# A minibinder against a Bacteroidota ribosomal subunit interface protein

The starting design was an 86-residue minibinder that laid two helices across the strands of its target, a ribosomal subunit interface protein from unclassified Bacteroidota.

Target sequence, possibly one domain of the protein: MKVDIQSIHFDADKKLLAFISEKLEKVNTFHTGIKSADVYLRIEKDAEKENKAVEVKLNMNGIDVFAKEHSSTFEAATDLVLDKVVAQVKKHKEKLQAKSS

Starting binder: SPLRELIDIFFNLKIKYEIKGKKKLAKKAEEMMMYIADFQFDEVDEKTMEKIYKDAKKVVDELNKIAGTKYKLIRTKDGRFKLIKL

Predicted structure:
Amino acid sequence: MKVDIQSIHFDADKKLLAFISEKLEKVNTFHTGIKSADVYLRIEKDAEKENKAVEVKLNMNGIDVFAKEHSSTFEAATDLVLDKVVAQVKKHKEKLQAKSS
Amino acid sequence: SPLRELIDIFFNLKIKYEIKGKKKLAKKAEEMMMYIADFQFDEVDEKTMEKIYKDAKKVVDELNKIAGTKYKLIRTKDGRFKLIKL
């Protein structure tokens, strides 16, 4: 699985990038059909709390899955957003299986 | 796939406008992207694809007007999508 992580208007440290990559690889271990993941990191300057934002775009076989979350840390936001992404991946797989039945 | 290419176009416009601090423009691009993404779960015939293209073209024109840009959305003969900066 290809992983691309971009920080918008700031520089993310290497430990954060490694944490996100590791979490995405675990998602890839449990779910087949993920081609790539694009991750966007933001610090929301208008938000006073939980201003660390993580957005994920998963490229799967023929579809894209999107989610975004905010938290007080990028690590927590990553865990939240990947929970959303996994739920969408599972829903997509269920729809494909139902269609082929 | 053509739908994915079109989705990528509007997602990239969203990111571009967010980087520039243009929240309203980014929101408009995101809304079009989400509209197109709903079609990923369906079989899409040529009539529906042509309507999506026409709607997407309108959104690009609106973004150009507001942002002062000259992007052109093209659908090639083989059914692929490209965004060109004029």

On the binder's first helix, F11 rested against target Y40, K57 and F66, while R4, D8, K14 and E18 formed salt bridges with target D64, K57, E55 and R42, respectively. The second helix placed M33 and A37 on target F66, E30 beside target K68, and Q40 against target I63. In the following loop, binder F41 reached target I63, H92 and K95.

Nothing was assayed: all structures and binding effects here are model predictions.

## Step 1: E30Q

The predicted outcome of E30Q was a large loss against the starting design. Binder E30 had formed a salt bridge with target K68, despite lying near the like-charged target E55. With glutamine, the model could not place the binder reliably. Glutamine has nearly the same shape but no charge, which suggested that the attraction to K68 outweighed the repulsion. The mutation was dropped.

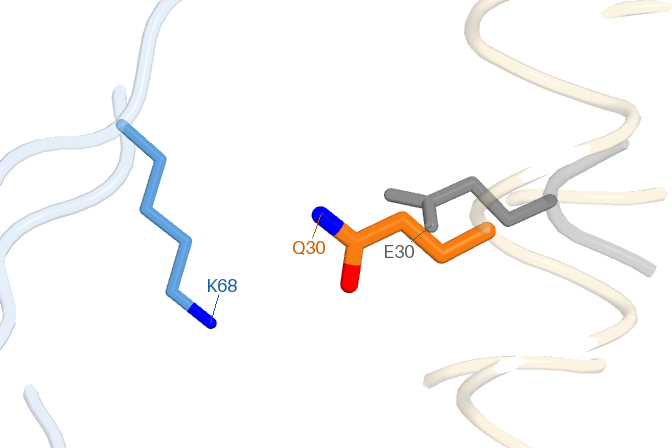
Binder E30Q beside target K68, with the old side chain gray, the new one orange and target residues blue. In every panel, a dashed line is a polar contact in that particular model; some don't hold up in repeat predictions, and the text doesn't count them.

## Step 2: Q40N

Carrying Q40N, the binder was predicted to be weaker than the starting design. Binder Q40 had lain against target I63 and hydrogen-bonded to the backbone of target D64. Asparagine offers the same amide one carbon shorter, possibly too short for that bond, though the complex was too uncertain to show its contacts. Q40 stayed.

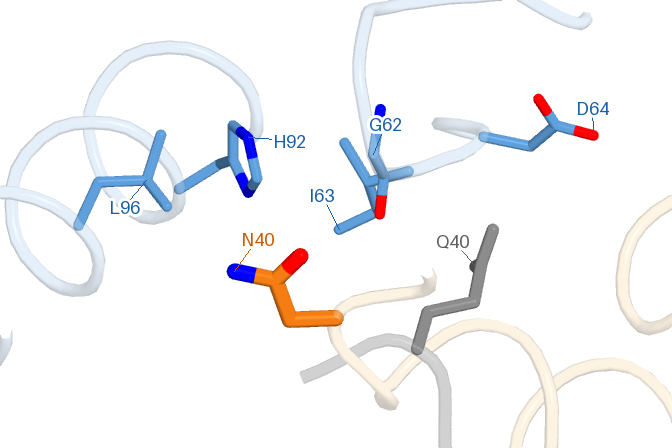
Binder Q40N with target G62, I63, D64, H92 and L96.

## Step 3: A37M

What A37M did to predicted binding was strengthen it. Binder A37 had touched only target F66, whereas the long, flexible methionine spread across target D64, V65 and F66. Binder K14 and E30 also came to rest on F66, while binder I7 left it and R4 lost contact with target G62. Wider coverage of this strand may have explained the gain, and the mutant became the best design so far.

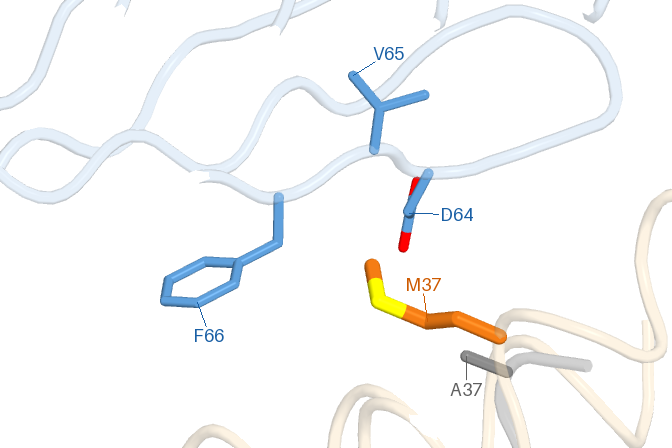
Binder A37M against target D64, V65 and F66.

## Step 4: F11H+E30K

F11H+E30K fell far short of the best design so far in predicted binding, and no dependable pose emerged. Binder F11 had covered target D38, Y40, K57 and F66, and histidine is smaller and more polar. At binder position 30, lysine put a positive charge where glutamate had paired with target K68. Step 1 made the loss of E30 a sufficient explanation, leaving the effect of histidine unknown. Neither mutation was kept.

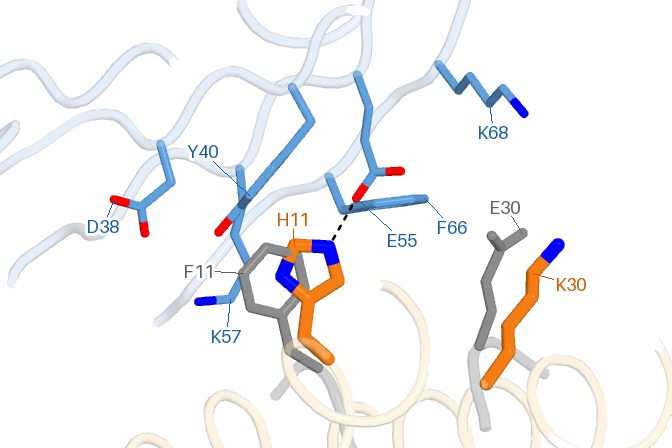
Binder F11H+E30K with target D38, Y40, E55, K57, F66 and K68.

## Step 5: D8S+E30D

D8S+E30D seemed to diminish predicted affinity sharply. At binder position 8, serine exchanged the salt bridge to target K57 for hydrogen bonds to target K57 and D64. Binder D30 kept its negative charge but lost both the bridge to target K68 and the packing on target F66 and K68, while remaining near target E55. The shorter acid apparently kept the repulsion without the attraction, although serine's share of the loss could not be separated. The pair was discarded.

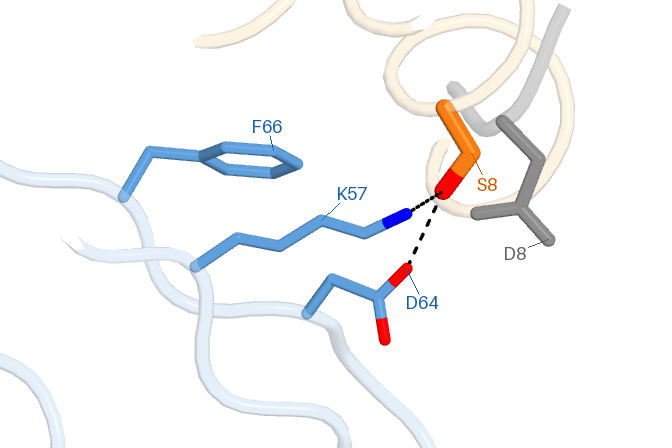
Binder D8S with target K57, D64 and F66.

## Step 6: F11W+M33L

Against the best design so far, F11W+M33L was a predicted loss. Binder W11 still met target Y40, K57 and F66 but no longer D38, so the larger ring found no new partners. Binder L33 only grazed target F66, on which methionine had packed. Either the bulk of tryptophan or the shorter reach of leucine could have been responsible, and both were dropped.

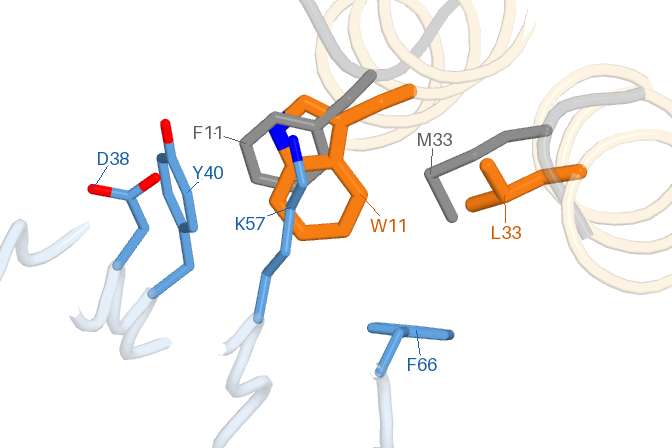
Binder F11W+M33L with target D38, Y40, K57 and F66.

## Step 7: F11L

With F11L, the binder was expected to bind about as well as the best design so far. Leucine kept the contacts with target Y40 and K57 but gave up D38 and F66, and binder K14 and E30 also came away from F66. An aromatic ring thus appeared dispensable if a hydrophobic side chain still reached Y40 and K57. With no gain, F11 remained.

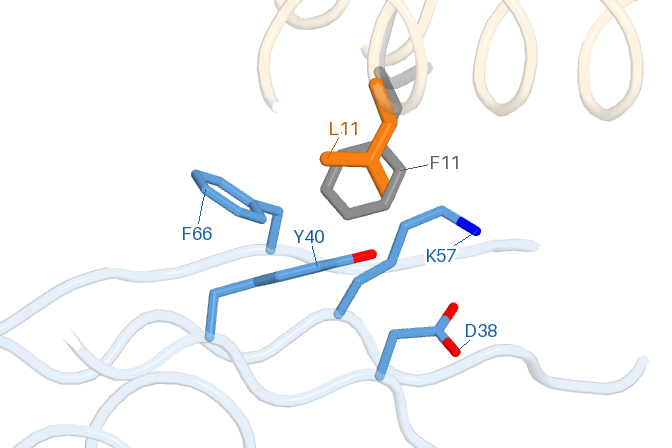
Binder F11L with target D38, Y40, K57 and F66.

## Step 8: R4G+E30Q

R4G+E30Q greatly weakened predicted binding, and the model settled on no trustworthy arrangement. Binder R4 had hydrogen-bonded to target N59 and the M60 backbone and formed a salt bridge with target D64. Glycine can do none of this with a side chain, and it also tends to loosen helices. However, E30Q had already been very costly alone, so the value of R4 could not be judged. Both were set aside.

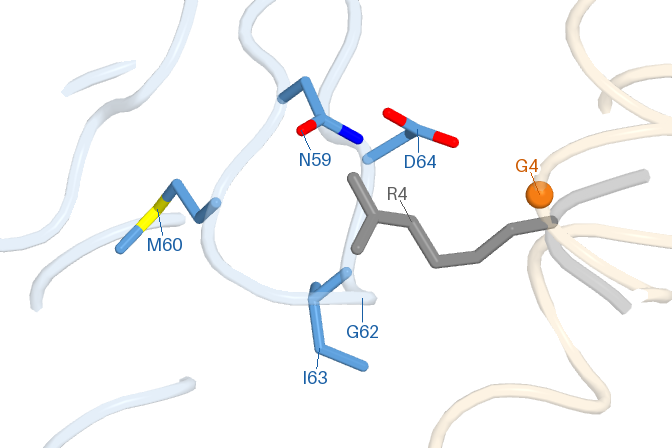
Binder R4G with target N59, M60, G62, I63 and D64.

## Step 9: F11V

In predicted binding, F11V badly underperformed the best design so far. Binder F11's contacts with target D38, Y40, K57 and F66 gave way to an uncertain complex. Since leucine had been tolerated, hydrophobicity alone did not seem enough. Valine is shorter and branches close to the backbone, so it may have missed Y40 and K57 or suited the helix poorly. It was not kept.

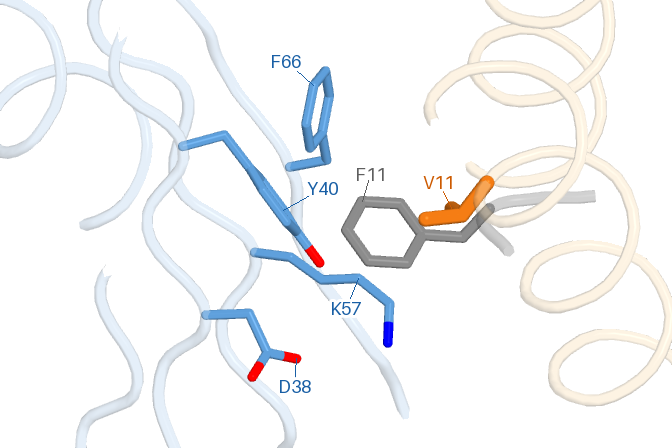
Binder F11V with target D38, Y40, K57 and F66.

## Step 10: D8N

D8N seemed to leave predicted affinity intact. Binder D8 had bridged to target K57 while sitting near the negative target D64. Asparagine made a hydrogen bond to K57 and removed that repulsion, so the two effects may have cancelled. Unlike at binder position 30, the charge here appeared optional. D8 stayed for the next step.

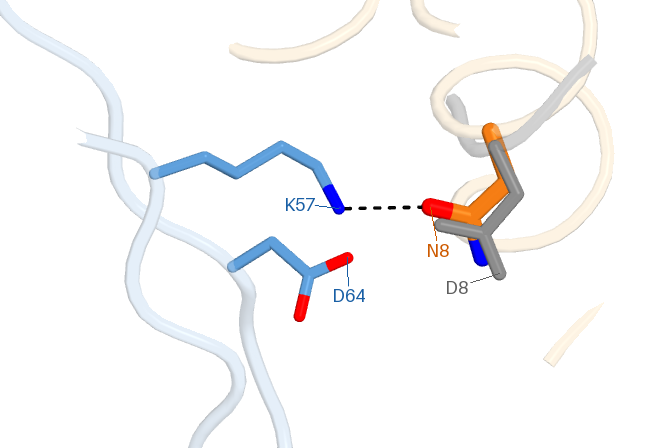
Binder D8N between target K57 and D64.

## Step 11: Q40N

Q40N, now made alongside M37, was a predicted loss against the best design so far. Binder N40 merely brushed target G62, I63, H92 and L96, and glutamine's hydrogen bond to the target D64 backbone was gone. Neighbouring binder F41 also lost its packing on target H92 and K95. Together with step 2, this suggested that glutamine's length helped seat this end of the helix, and Q40 was retained.

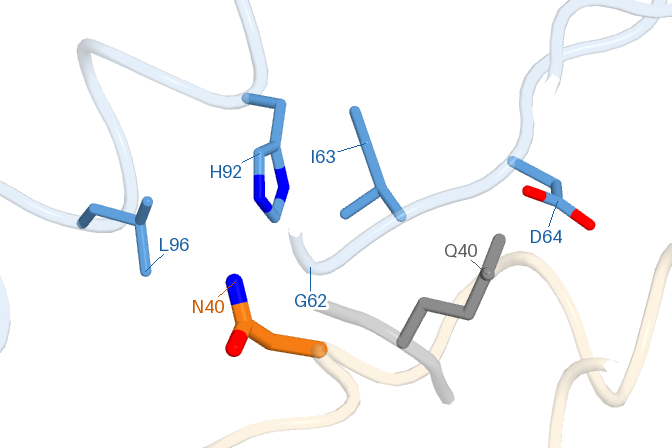
Binder Q40N near target G62, I63, D64, H92 and L96.

## Step 12: R4K+G21W+F41M

Carrying R4K+G21W+F41M, the binder was predicted to be stronger than the best design so far. Binder K4 kept the salt bridge to target D64, but lost arginine's hydrogen bonds to target N59 and M60 and sat near the like-charged target K57. In the binder's loop, where G21 had made no lasting contact, tryptophan packed on target H9 and K45. Binder M41 reproduced phenylalanine's contacts with target I63, H92 and K95.

Binder E18 also gained a backbone hydrogen bond to target H9. The added surface at W21 was a plausible source of the improvement, but no mutation was tested alone. All three were carried forward.

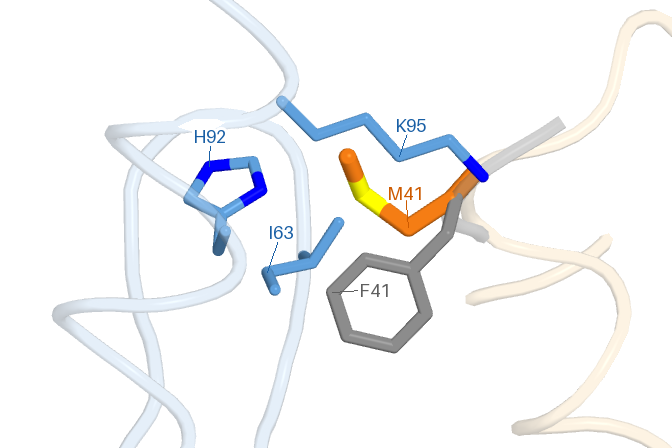
Binder F41M with target I63, H92 and K95.

## Step 13: M37A

M37A left modelled binding about where it was. Back at alanine, binder position 37 lost target D64 and V65 and kept F66. Binder S1 and K4 picked up contacts with target G62, perhaps compensating, while W21 left target K45. The advantage of methionine in step 3 therefore seemed to depend on the surrounding design. The best design so far kept M37.

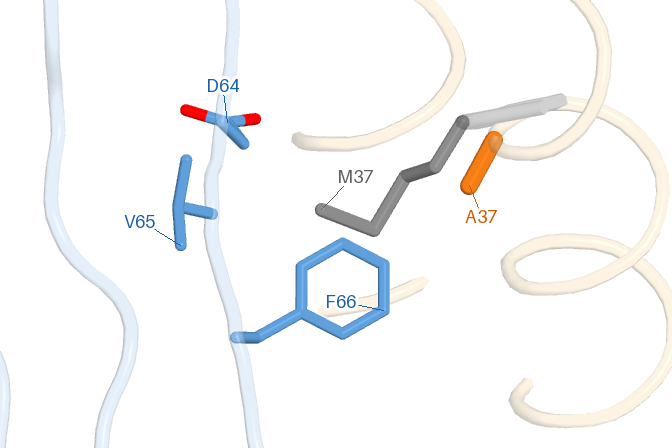
Binder M37A with target D64, V65 and F66.

## Step 14: D8E+M37A

D8E+M37A outperformed the best design so far in predicted binding. Binder E8 gave up the salt bridge to target K57 and packed on target D64, despite their like charges, while A37 again touched only target F66. Binder K4 settled against target G62, I63 and D64 and moved away from K57.

Because M37A alone had been neutral, the gain pointed to D8E, at least alongside A37. Glutamate's own contacts did not explain it well, although better seating of K4 or glutamate's greater preference for helices might have contributed. Both mutations were kept.

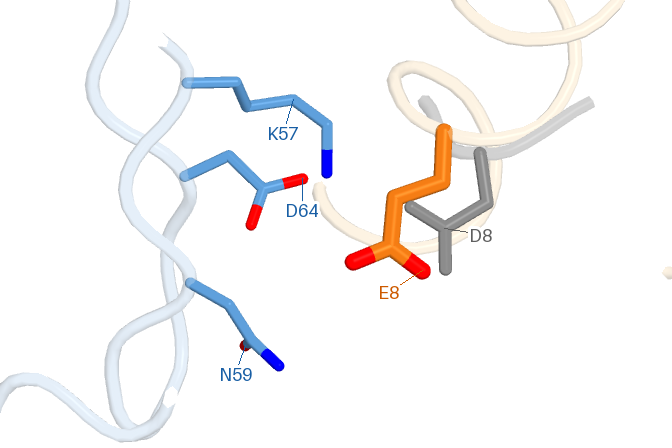
Binder D8E with target K57, N59 and D64.

## Step 15: E8K+F11Y

E8K+F11Y seemed to reduce predicted affinity greatly. Binder K8 found no stable partner, even though E8 had lain against the acidic target D64. Binder Y11 kept phenylalanine's packing on target Y40, E55 and K57 and added a hydrogen bond to E55. A positive charge near target K57 and binder K4, or the cost of burying a hydroxyl, could have outweighed that bond. The two effects could not be separated, and neither mutation was adopted.

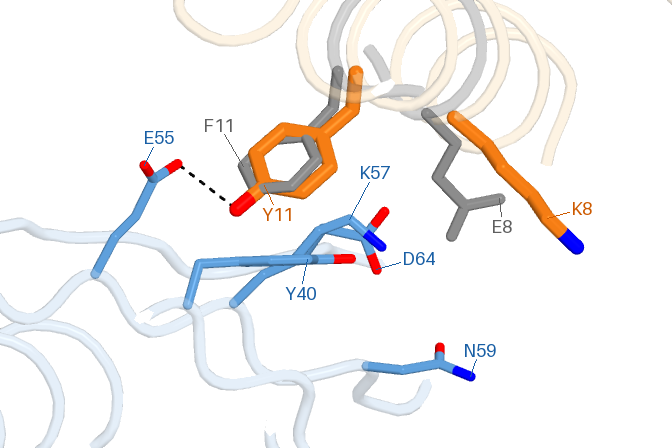
Binder E8K+F11Y with target Y40, E55, K57, N59 and D64.

## Step 16: S1G+K14Q+E18F

The computed outcome of S1G+K14Q+E18F was a large loss against the best design so far. Binder G1 preserved serine's backbone hydrogen bond to target G62. Binder Q14 lost the salt bridge to target E55 and scarcely reached it. Binder F18 packed on target I8 and R42, replacing a salt bridge to R42 and a backbone hydrogen bond to target H9. Removing two charge pairs was the likeliest cause, though no single mutation could be blamed. All three were dropped.

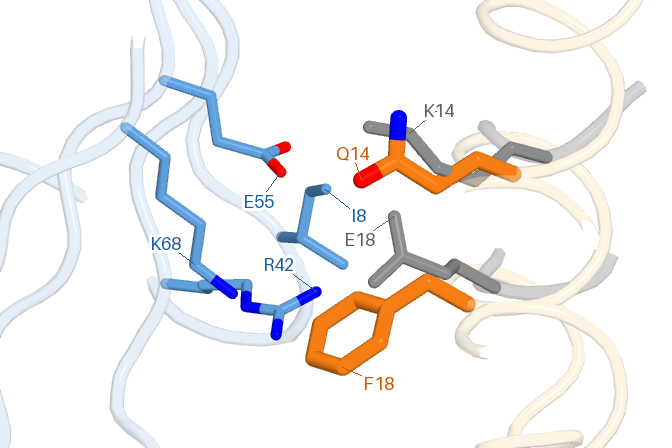
Binder K14Q+E18F with target I8, R42, E55 and K68.

## Step 17: K4R+W21G+Q40H

With K4R+W21G+Q40H, the binder was predicted to be far weaker than the best design so far, and its position became uncertain. Two mutations restored starting residues, replacing the lysine seated along target G62, I63 and D64 and the tryptophan on target H9. The third replaced the glutamine bonded to the target D64 backbone with a less flexible histidine. Earlier losses at binder position 40 made Q40H a suspect, but the reversions could also have contributed. None was kept.

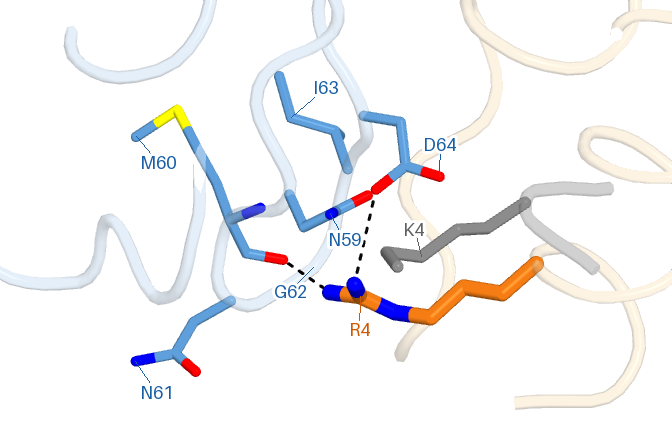
Binder K4R with target N59, M60, N61, G62, I63 and D64.

## The resulting design

The best design overall came from step 14 and differed from the start by R4K+D8E+G21W+F41M. It was predicted to bind far better than the starting design, with a confidently modelled interface.

Final binder: SPLKELIEIFFNLKIKYEIKWKKKLAKKAEEMMMYIADFQMDEVDEKTMEKIYKDAKKVVDELNKIAGTKYKLIRTKDGRFKLIKL

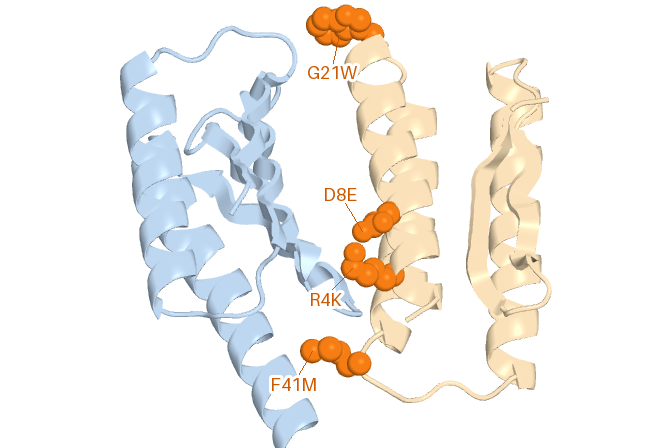
The final complex, with the target pale blue, the binder pale orange and side chains that differ from the start as orange spheres.

## What the target wants

The predictions most clearly favored three binder features: a glutamate at 30 to reach target K68, a phenylalanine or leucine at 11 against target Y40 and K57, and a glutamine at 40 to bond with the target D64 backbone. Neutralizing E30, shrinking F11 to valine and shortening Q40 each lowered predicted binding on their own.

Evidence from combined mutations favored keeping binder K14 and E18 opposite target E55 and R42, and binder M33 on target F66. The best design also had K4 and E8 at target D64, W21 on target H9, and M41 against target I63 and H92. Binder position 37 accepted alanine or methionine, depending on context.

Overall, the predictions favored hydrophobic side chains long enough to reach the strands, flanked by well-placed charge pairs. They argued against trading those pairs for packing, or counting an extra hydrogen bond as a gain by itself.